Designing a minibinder for an HPr family phosphocarrier protein

The binder covers a surface of helices and loops on an HPr family phosphocarrier protein from Bacillota, where hydrophobic side chains lie beside polar and charged ones. All structures and outcomes here are computed, and none comes from measurement.

Target sequence: MKQYKIMLPGVAEAKEFVAAATKCDFDIDVYYNRVTIDAKSILGVLSLDLTKALTVEFNGENVEFETYLLEKAPSRIHAA

Starting binder, 92 residues: SQEKKDRLIQEMARVIAKLEKSGNPKFIKISDEIVDYLEKNGIGGLEAFEIVFERLYNSFKKIDIGPNQKDAEKFMRVYEAYMKEKAALENQ

Here is the predicted structure of the unmutated complex.
């Protein structure tokens, strides 16, 4: 079980995230409060509060996707 | 209750994900139109949440999506329950 924290500040970033998640062969969950969303669901992801950090959780390995998630970490996304 | 509202949201999201995975072309067209609307109007966050569900509901009322129609009907039933629960909480 791996967990990453990310920020998706807008619709374009959400679409990019879903496309990246869709390339993975395993299920990927995104948590928002008490609601769990399929990361491969564009309408589901857009239904999250994108002003908050989201938790991405999965069982599996994909180096390209995991590298992408590290780039979306809140510390990497913060504007000054 | 807030817990019941959250469970209804969870169920709607699960049905949406199932429909997206089905590859149903009518659903994909509906989904693309919703995403386009959100982008054109710069809509995100909690406001996007309600627009997604409302637009799906209205589309499913007008359009029979064929093989996955049972899932569309389930979405509509859950959305109606969600709206009743939301209204009850707002009147408190």

Each design is made from, and compared with, the parent sequence, meaning the best so far. Residues belong to the binder unless marked as the target's.

1. What is the binding verdict on isoleucine 9 to valine plus serine 31 to arginine? Result: Indifferent, with no real change predicted. In helix 1, the smaller Val9 still touches target Val35. In helix 2, Arg31 keeps serine's contact with target Leu43 and also reaches target Ile42. The pair brings no net gain, so the parent sequence stays.

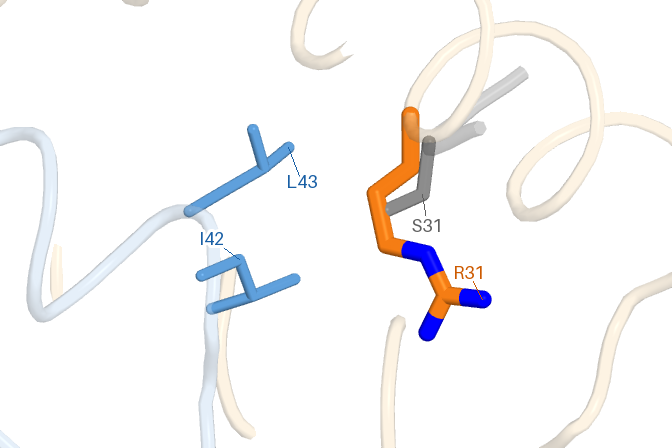
Serine 31 to arginine beside target Ile42 and Leu43, with the old side chain gray, the new one orange and target residues blue. In every panel, a dashed line is a polar contact in that particular model; the text counts only contacts that most of the models share.

2. Does alanine 17 to arginine improve binding over the parent sequence? Result: Yes, predicted binding improves. Ala17 in helix 1 only rests against target Asp38. Arginine forms a salt bridge with it, lies along target Lys40 and Ser41, and hydrogen-bonds to the backbone of target Lys40. These gains appear to outweigh losses elsewhere, including Lys21's salt bridge to the same aspartate. Arg17 is carried forward.

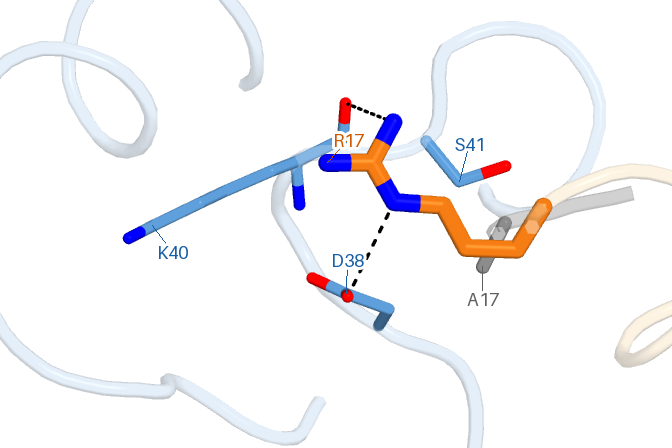
Alanine 17 to arginine, with target Asp38, Lys40 and Ser41.

3. What is the expected effect of phenylalanine 49 to arginine? Result: It is expected to enhance binding. Both side chains touch target Ser47 from helix 3, so the contacts do not explain the gain. Arginine may suit this polar spot better than an aromatic ring, and it is kept.

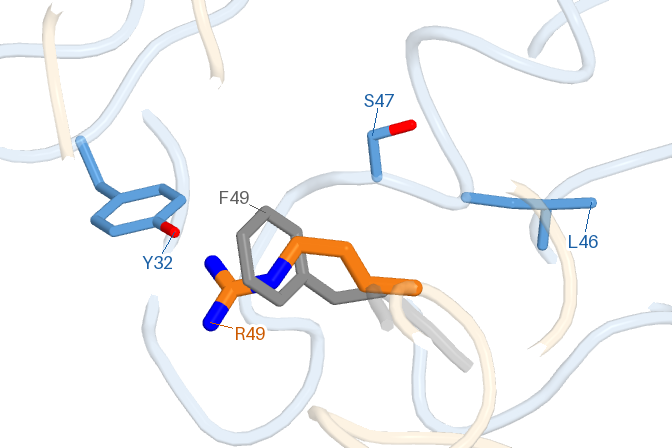
Phenylalanine 49 to arginine, with target Tyr32, Leu46 and Ser47.

4. Is isoleucine 9 to methionine plus glutamate 39 to arginine an improvement? Result: No, it is predicted to be on par. Met9 still meets target Val35. In helix 2, Arg39 gives up glutamate's contact with target Val11 and puts a like charge near target Lys15, where there was a salt bridge. That bridge may matter little, unless methionine compensates. Neither mutation is kept.

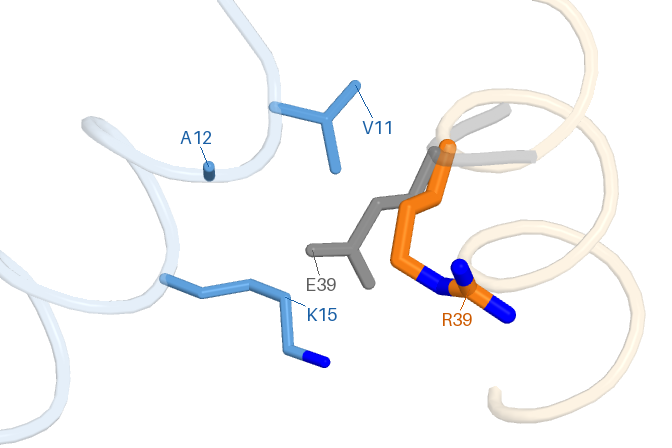
Glutamate 39 to arginine, with target Val11, Ala12 and Lys15.

5. What is the binding outcome of glutamate 20 to methionine? Result: A large predicted reduction. Glu20 in helix 1 hydrogen-bonds to target Ser41 and the backbone of target Leu43. Methionine still touches the serine but makes neither bond, suggesting that filling the space is not enough. Glu20 stays.

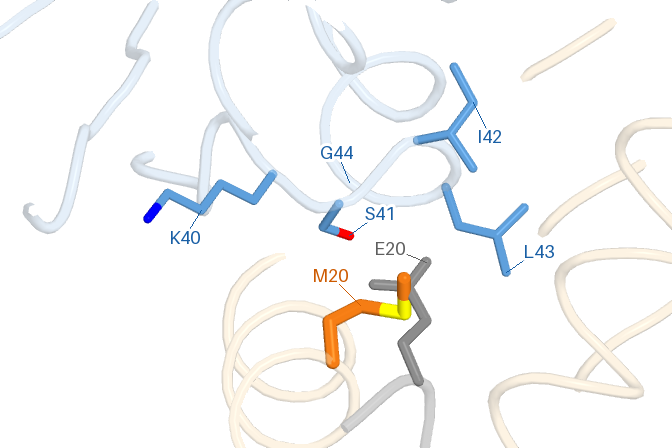
Glutamate 20 to methionine, with target Lys40 through Gly44.

6. What is the verdict on isoleucine 16 to histidine plus valine 35 to phenylalanine? Result: Unfavorable, with much weaker predicted binding. His16 in helix 1 keeps isoleucine's contact with target Leu43, while position 35 in helix 2 shifts from target Lys15 to target Ile42 and Leu46. A polar ring against leucine or crowding by phenylalanine could be responsible, but the two cannot be separated. Both mutations are dropped.

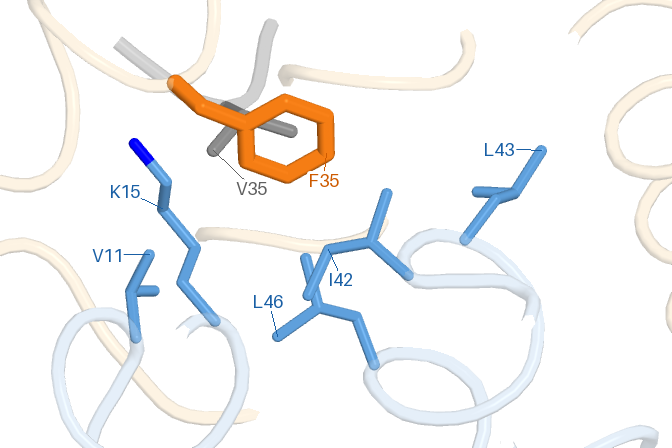
Valine 35 to phenylalanine, with target Lys15, Ile42 and Leu46.

7. Compared with the parent sequence, does leucine 56 to phenylalanine improve binding? Result: No, predicted binding declines. Either side chain meets target Leu43 from helix 3, but with phenylalanine present, Ser31 loses touch with that residue. The larger ring may disturb the fit around it. Leu56 stays.

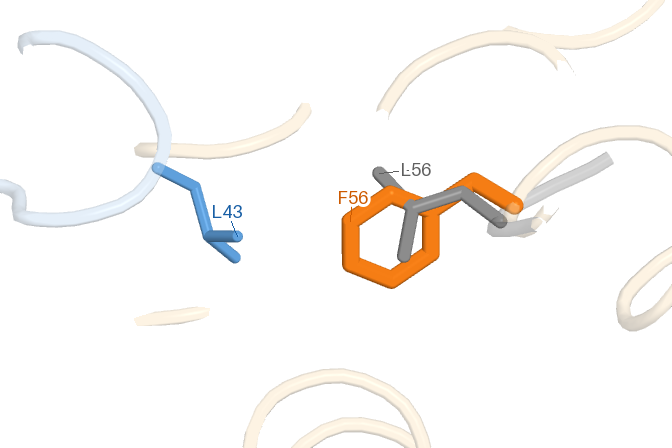
Leucine 56 to phenylalanine, with target Leu43.

8. What effect is expected from glutamate 20 to tryptophan? Result: It is expected to diminish binding greatly. Tryptophan touches target Ile42 and hydrogen-bonds to the backbone of target Lys40, but glutamate's bonds to target Ser41 and Leu43 disappear. Arg17 also loses its hold on target Lys40. The bulky ring seems to disrupt a shared polar network, and it is not kept.

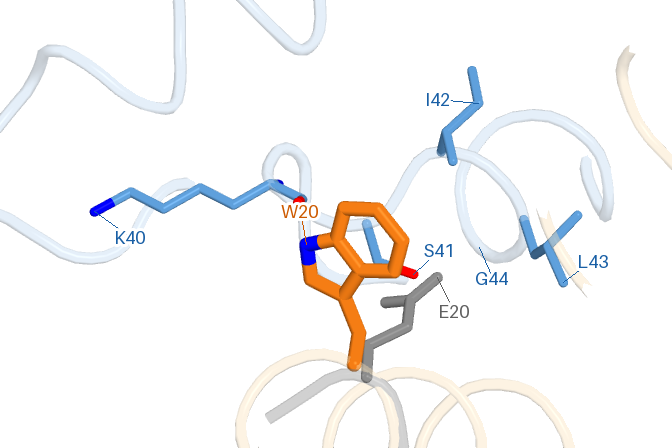
Glutamate 20 to tryptophan, with target Lys40 through Gly44.

9. Is valine 15 to isoleucine an improvement on the parent sequence? Result: No, computed binding is about level. Neither side chain at this helix 1 position makes lasting contact with the target, which probably explains why the extra carbon matters so little. Val15 stays.

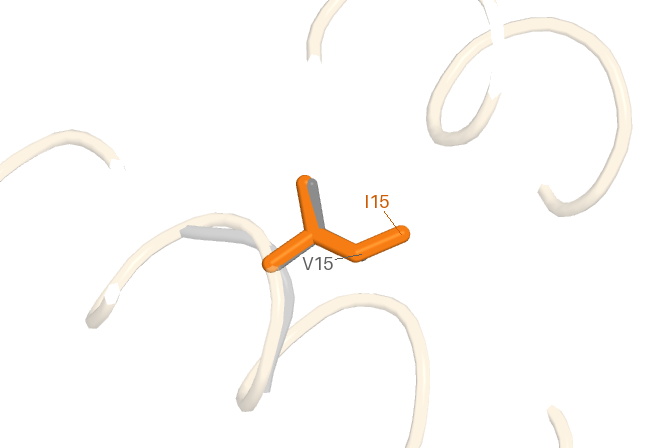
Valine 15 to isoleucine, with no target residue near enough to draw.

10. What is the outcome of arginine 17 to glutamine? Result: A reduction in predicted binding. Glutamine touches target Ile37 and hydrogen-bonds to the backbone of target Asp38, but loses the salt bridge and the contacts with target Lys40 and Ser41. Since alanine also trails arginine, charge and reach both seem useful here. Arg17 stays.

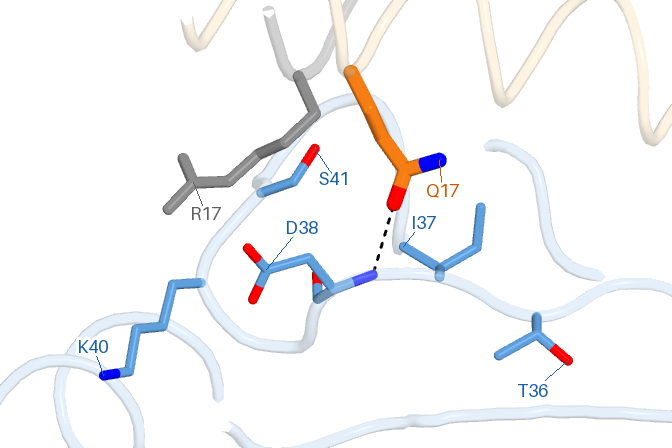
Arginine 17 to glutamine, with target Ile37, Asp38, Lys40 and Ser41.

11. What is the binding verdict on valine 52 to isoleucine? Result: Favorable, with stronger binding predicted. Val52 in helix 3 touches only target Leu43, whereas isoleucine also reaches target Leu46 and Ser47. Val35 gains contact with target Leu46, and Arg49 gains a hydrogen bond to the backbone of target Ser47. The added carbon probably fills a small gap. Ile52 is carried forward.

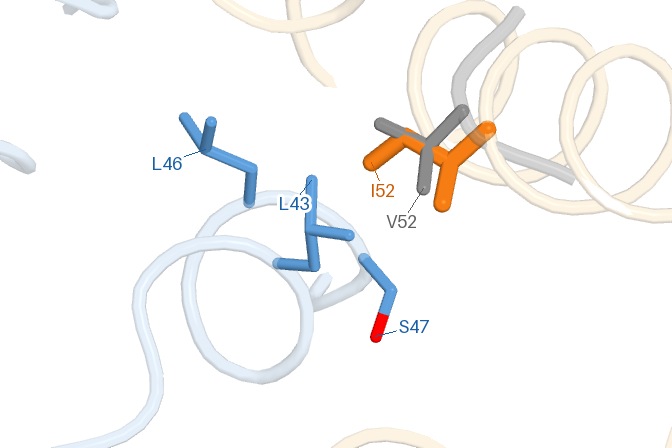
Valine 52 to isoleucine, with target Leu43, Leu46 and Ser47.

12. Does valine 35 to asparagine improve on the parent sequence? Result: No, modelled binding declines. Valine lies against target Lys15 and Leu46, and asparagine keeps only the lysine contact. A polar amide is probably a poor partner for the hydrophobic leucine. Val35 stays.

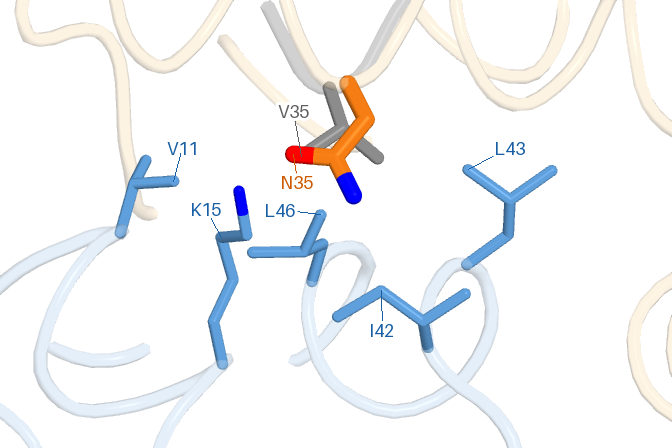
Valine 35 to asparagine, with target Lys15, Ile42 and Leu46.

13. What is the expected effect of leucine 56 to arginine? Result: It is expected to diminish binding sharply. Arginine only grazes target Leu43, where leucine sits against it, and Glu20 loses its hydrogen bond to that residue's backbone. Together with the phenylalanine design, this suggests a site suited to a nonpolar side chain of moderate size. Leu56 stays.

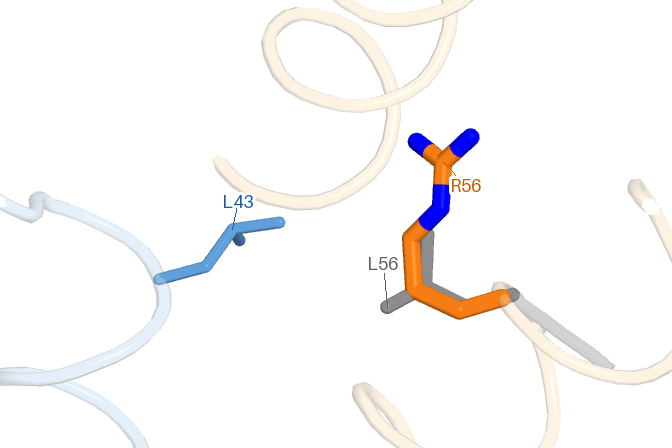
Leucine 56 to arginine, with target Leu43.

14. Is glutamate 39 to histidine plus glycine 44 to isoleucine an improvement? Result: Yes, a predicted improvement. His39 keeps the contact with target Val11 but gives up the salt bridge to target Lys15. In the loop between helices 2 and 3, where glycine has no lasting partner, Ile44 reaches target Gly10, Leu50 and Thr51. The wider interface plausibly helps, though neither mutation is tested alone. Both are carried forward.

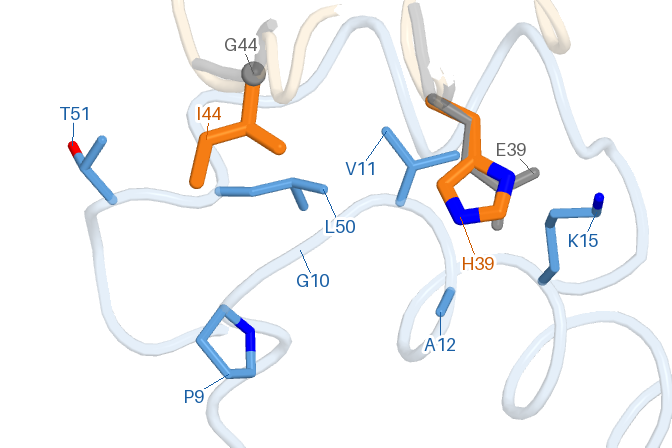
Glutamate 39 to histidine and glycine 44 to isoleucine, with target Gly10, Val11, Lys15, Leu50 and Thr51.

15. What is the binding outcome of phenylalanine 27 to tyrosine? Result: No meaningful shift is predicted. Both rings only brush target Leu43 from helix 2, and the added hydroxyl finds no partner on the target. Phe27 stays.

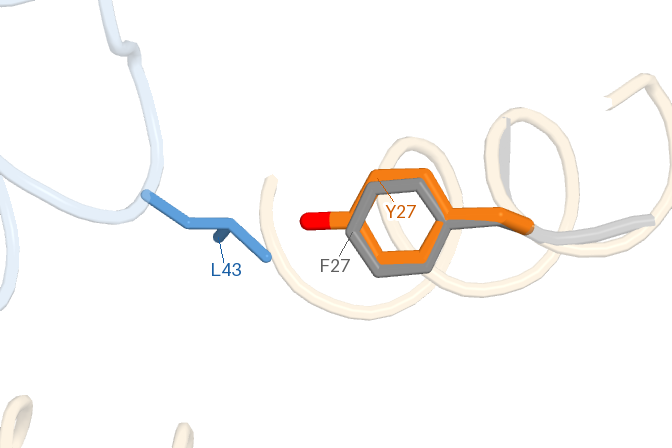
Phenylalanine 27 to tyrosine, with target Leu43.

16. What is the verdict on glutamate 20 to leucine plus leucine 38 to tyrosine? Result: Unfavorable, with far weaker binding predicted. Tyr38 in helix 2 preserves the contact with target Leu46. Leu20 touches target Ser41 without glutamate's hydrogen bonds, and Arg17 loses its bond to the backbone of target Lys40. The earlier designs make position 20 the likelier cause, though tyrosine may contribute. Neither mutation is kept.

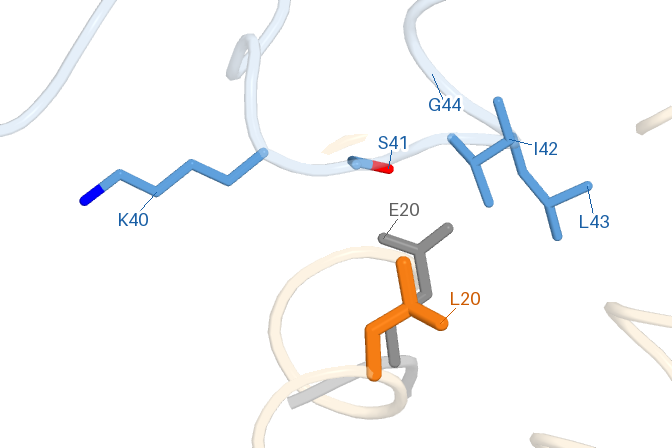
Glutamate 20 to leucine, with target Lys40 through Gly44.

17. Does isoleucine 34 to leucine improve binding over the parent sequence? Result: No, predicted binding is on a par. Both isomers meet target Leu43 from helix 2 and seem to serve about equally, although Leu38 loses contact with target Leu46. Ile34 stays.

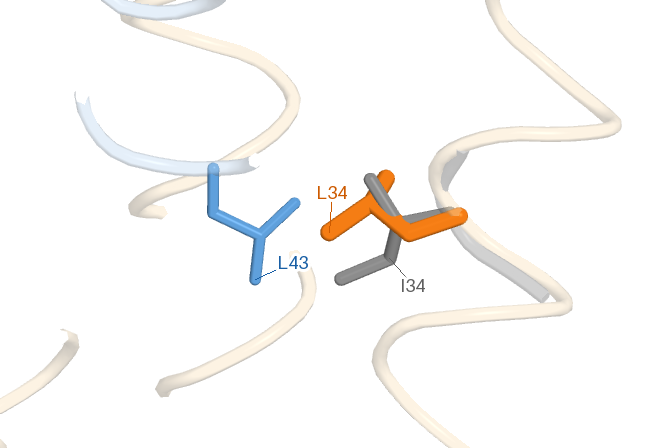
Isoleucine 34 to leucine, with target Leu43.

18. What effect is expected from glutamate 3 to histidine? Result: Essentially no effect on binding is expected. Glu3, early in helix 1, has no persistent target contact in the parent sequence. Histidine touches and hydrogen-bonds to target Arg34, but such a bond at the rim may do little more than replace one to water. Glu3 stays.

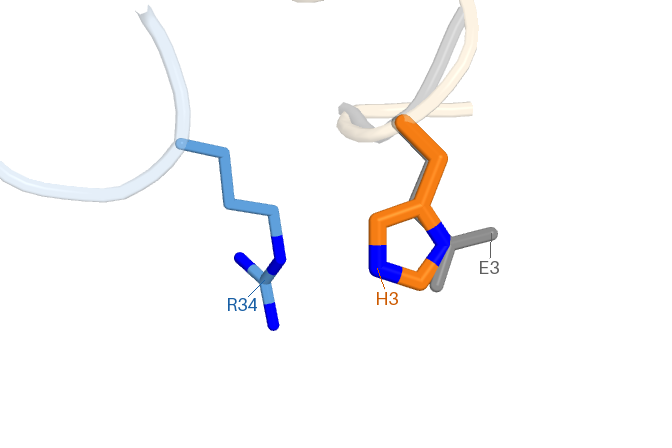
Glutamate 3 to histidine, with target Arg34.

The best overall is design 14, which carries Arg17, His39, Ile44, Arg49 and Ile52. It is predicted to bind far better than the starting binder, and its interface is modelled with confidence.

Final sequence: SQEKKDRLIQEMARVIRKLEKSGNPKFIKISDEIVDYLHKNGIIGLEAREIIFERLYNSFKKIDIGPNQKDAEKFMRVYEAYMKEKAALENQ

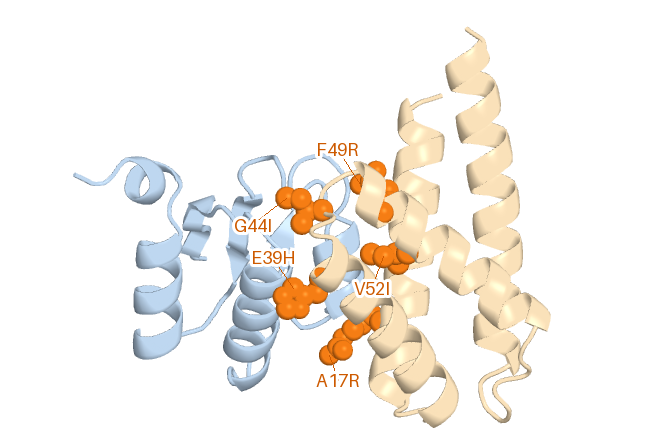
The whole final complex, with the target pale blue, the binder pale orange and side chains that differ from the start as orange spheres.

For this target, the predictions favor a polar anchor beside a closely fitted hydrophobic patch. The anchor is glutamate at 20, hydrogen-bonding to target Ser41 and the backbone of target Leu43, together with arginine at 17, engaging target Asp38 and the backbone of target Lys40. Around target Leu43 and Leu46, they favor aliphatic side chains, most clearly Val35, Ile52 and Leu56, with Ile16, Ile34 and Leu38 completing the patch. Toward the edges, they favor Arg49 at target Ser47 and, as a pair, His39 and Ile44 near target Val11 and Leu50.

The predictions argue against hydrophobic replacements at 20, shorter neutral residues at 17, a polar amide at 35, and an aromatic ring or positive charge at 56. Extra contacts alone do not ensure better predicted binding, and the favored designs extend the interface while keeping the polar anchor intact.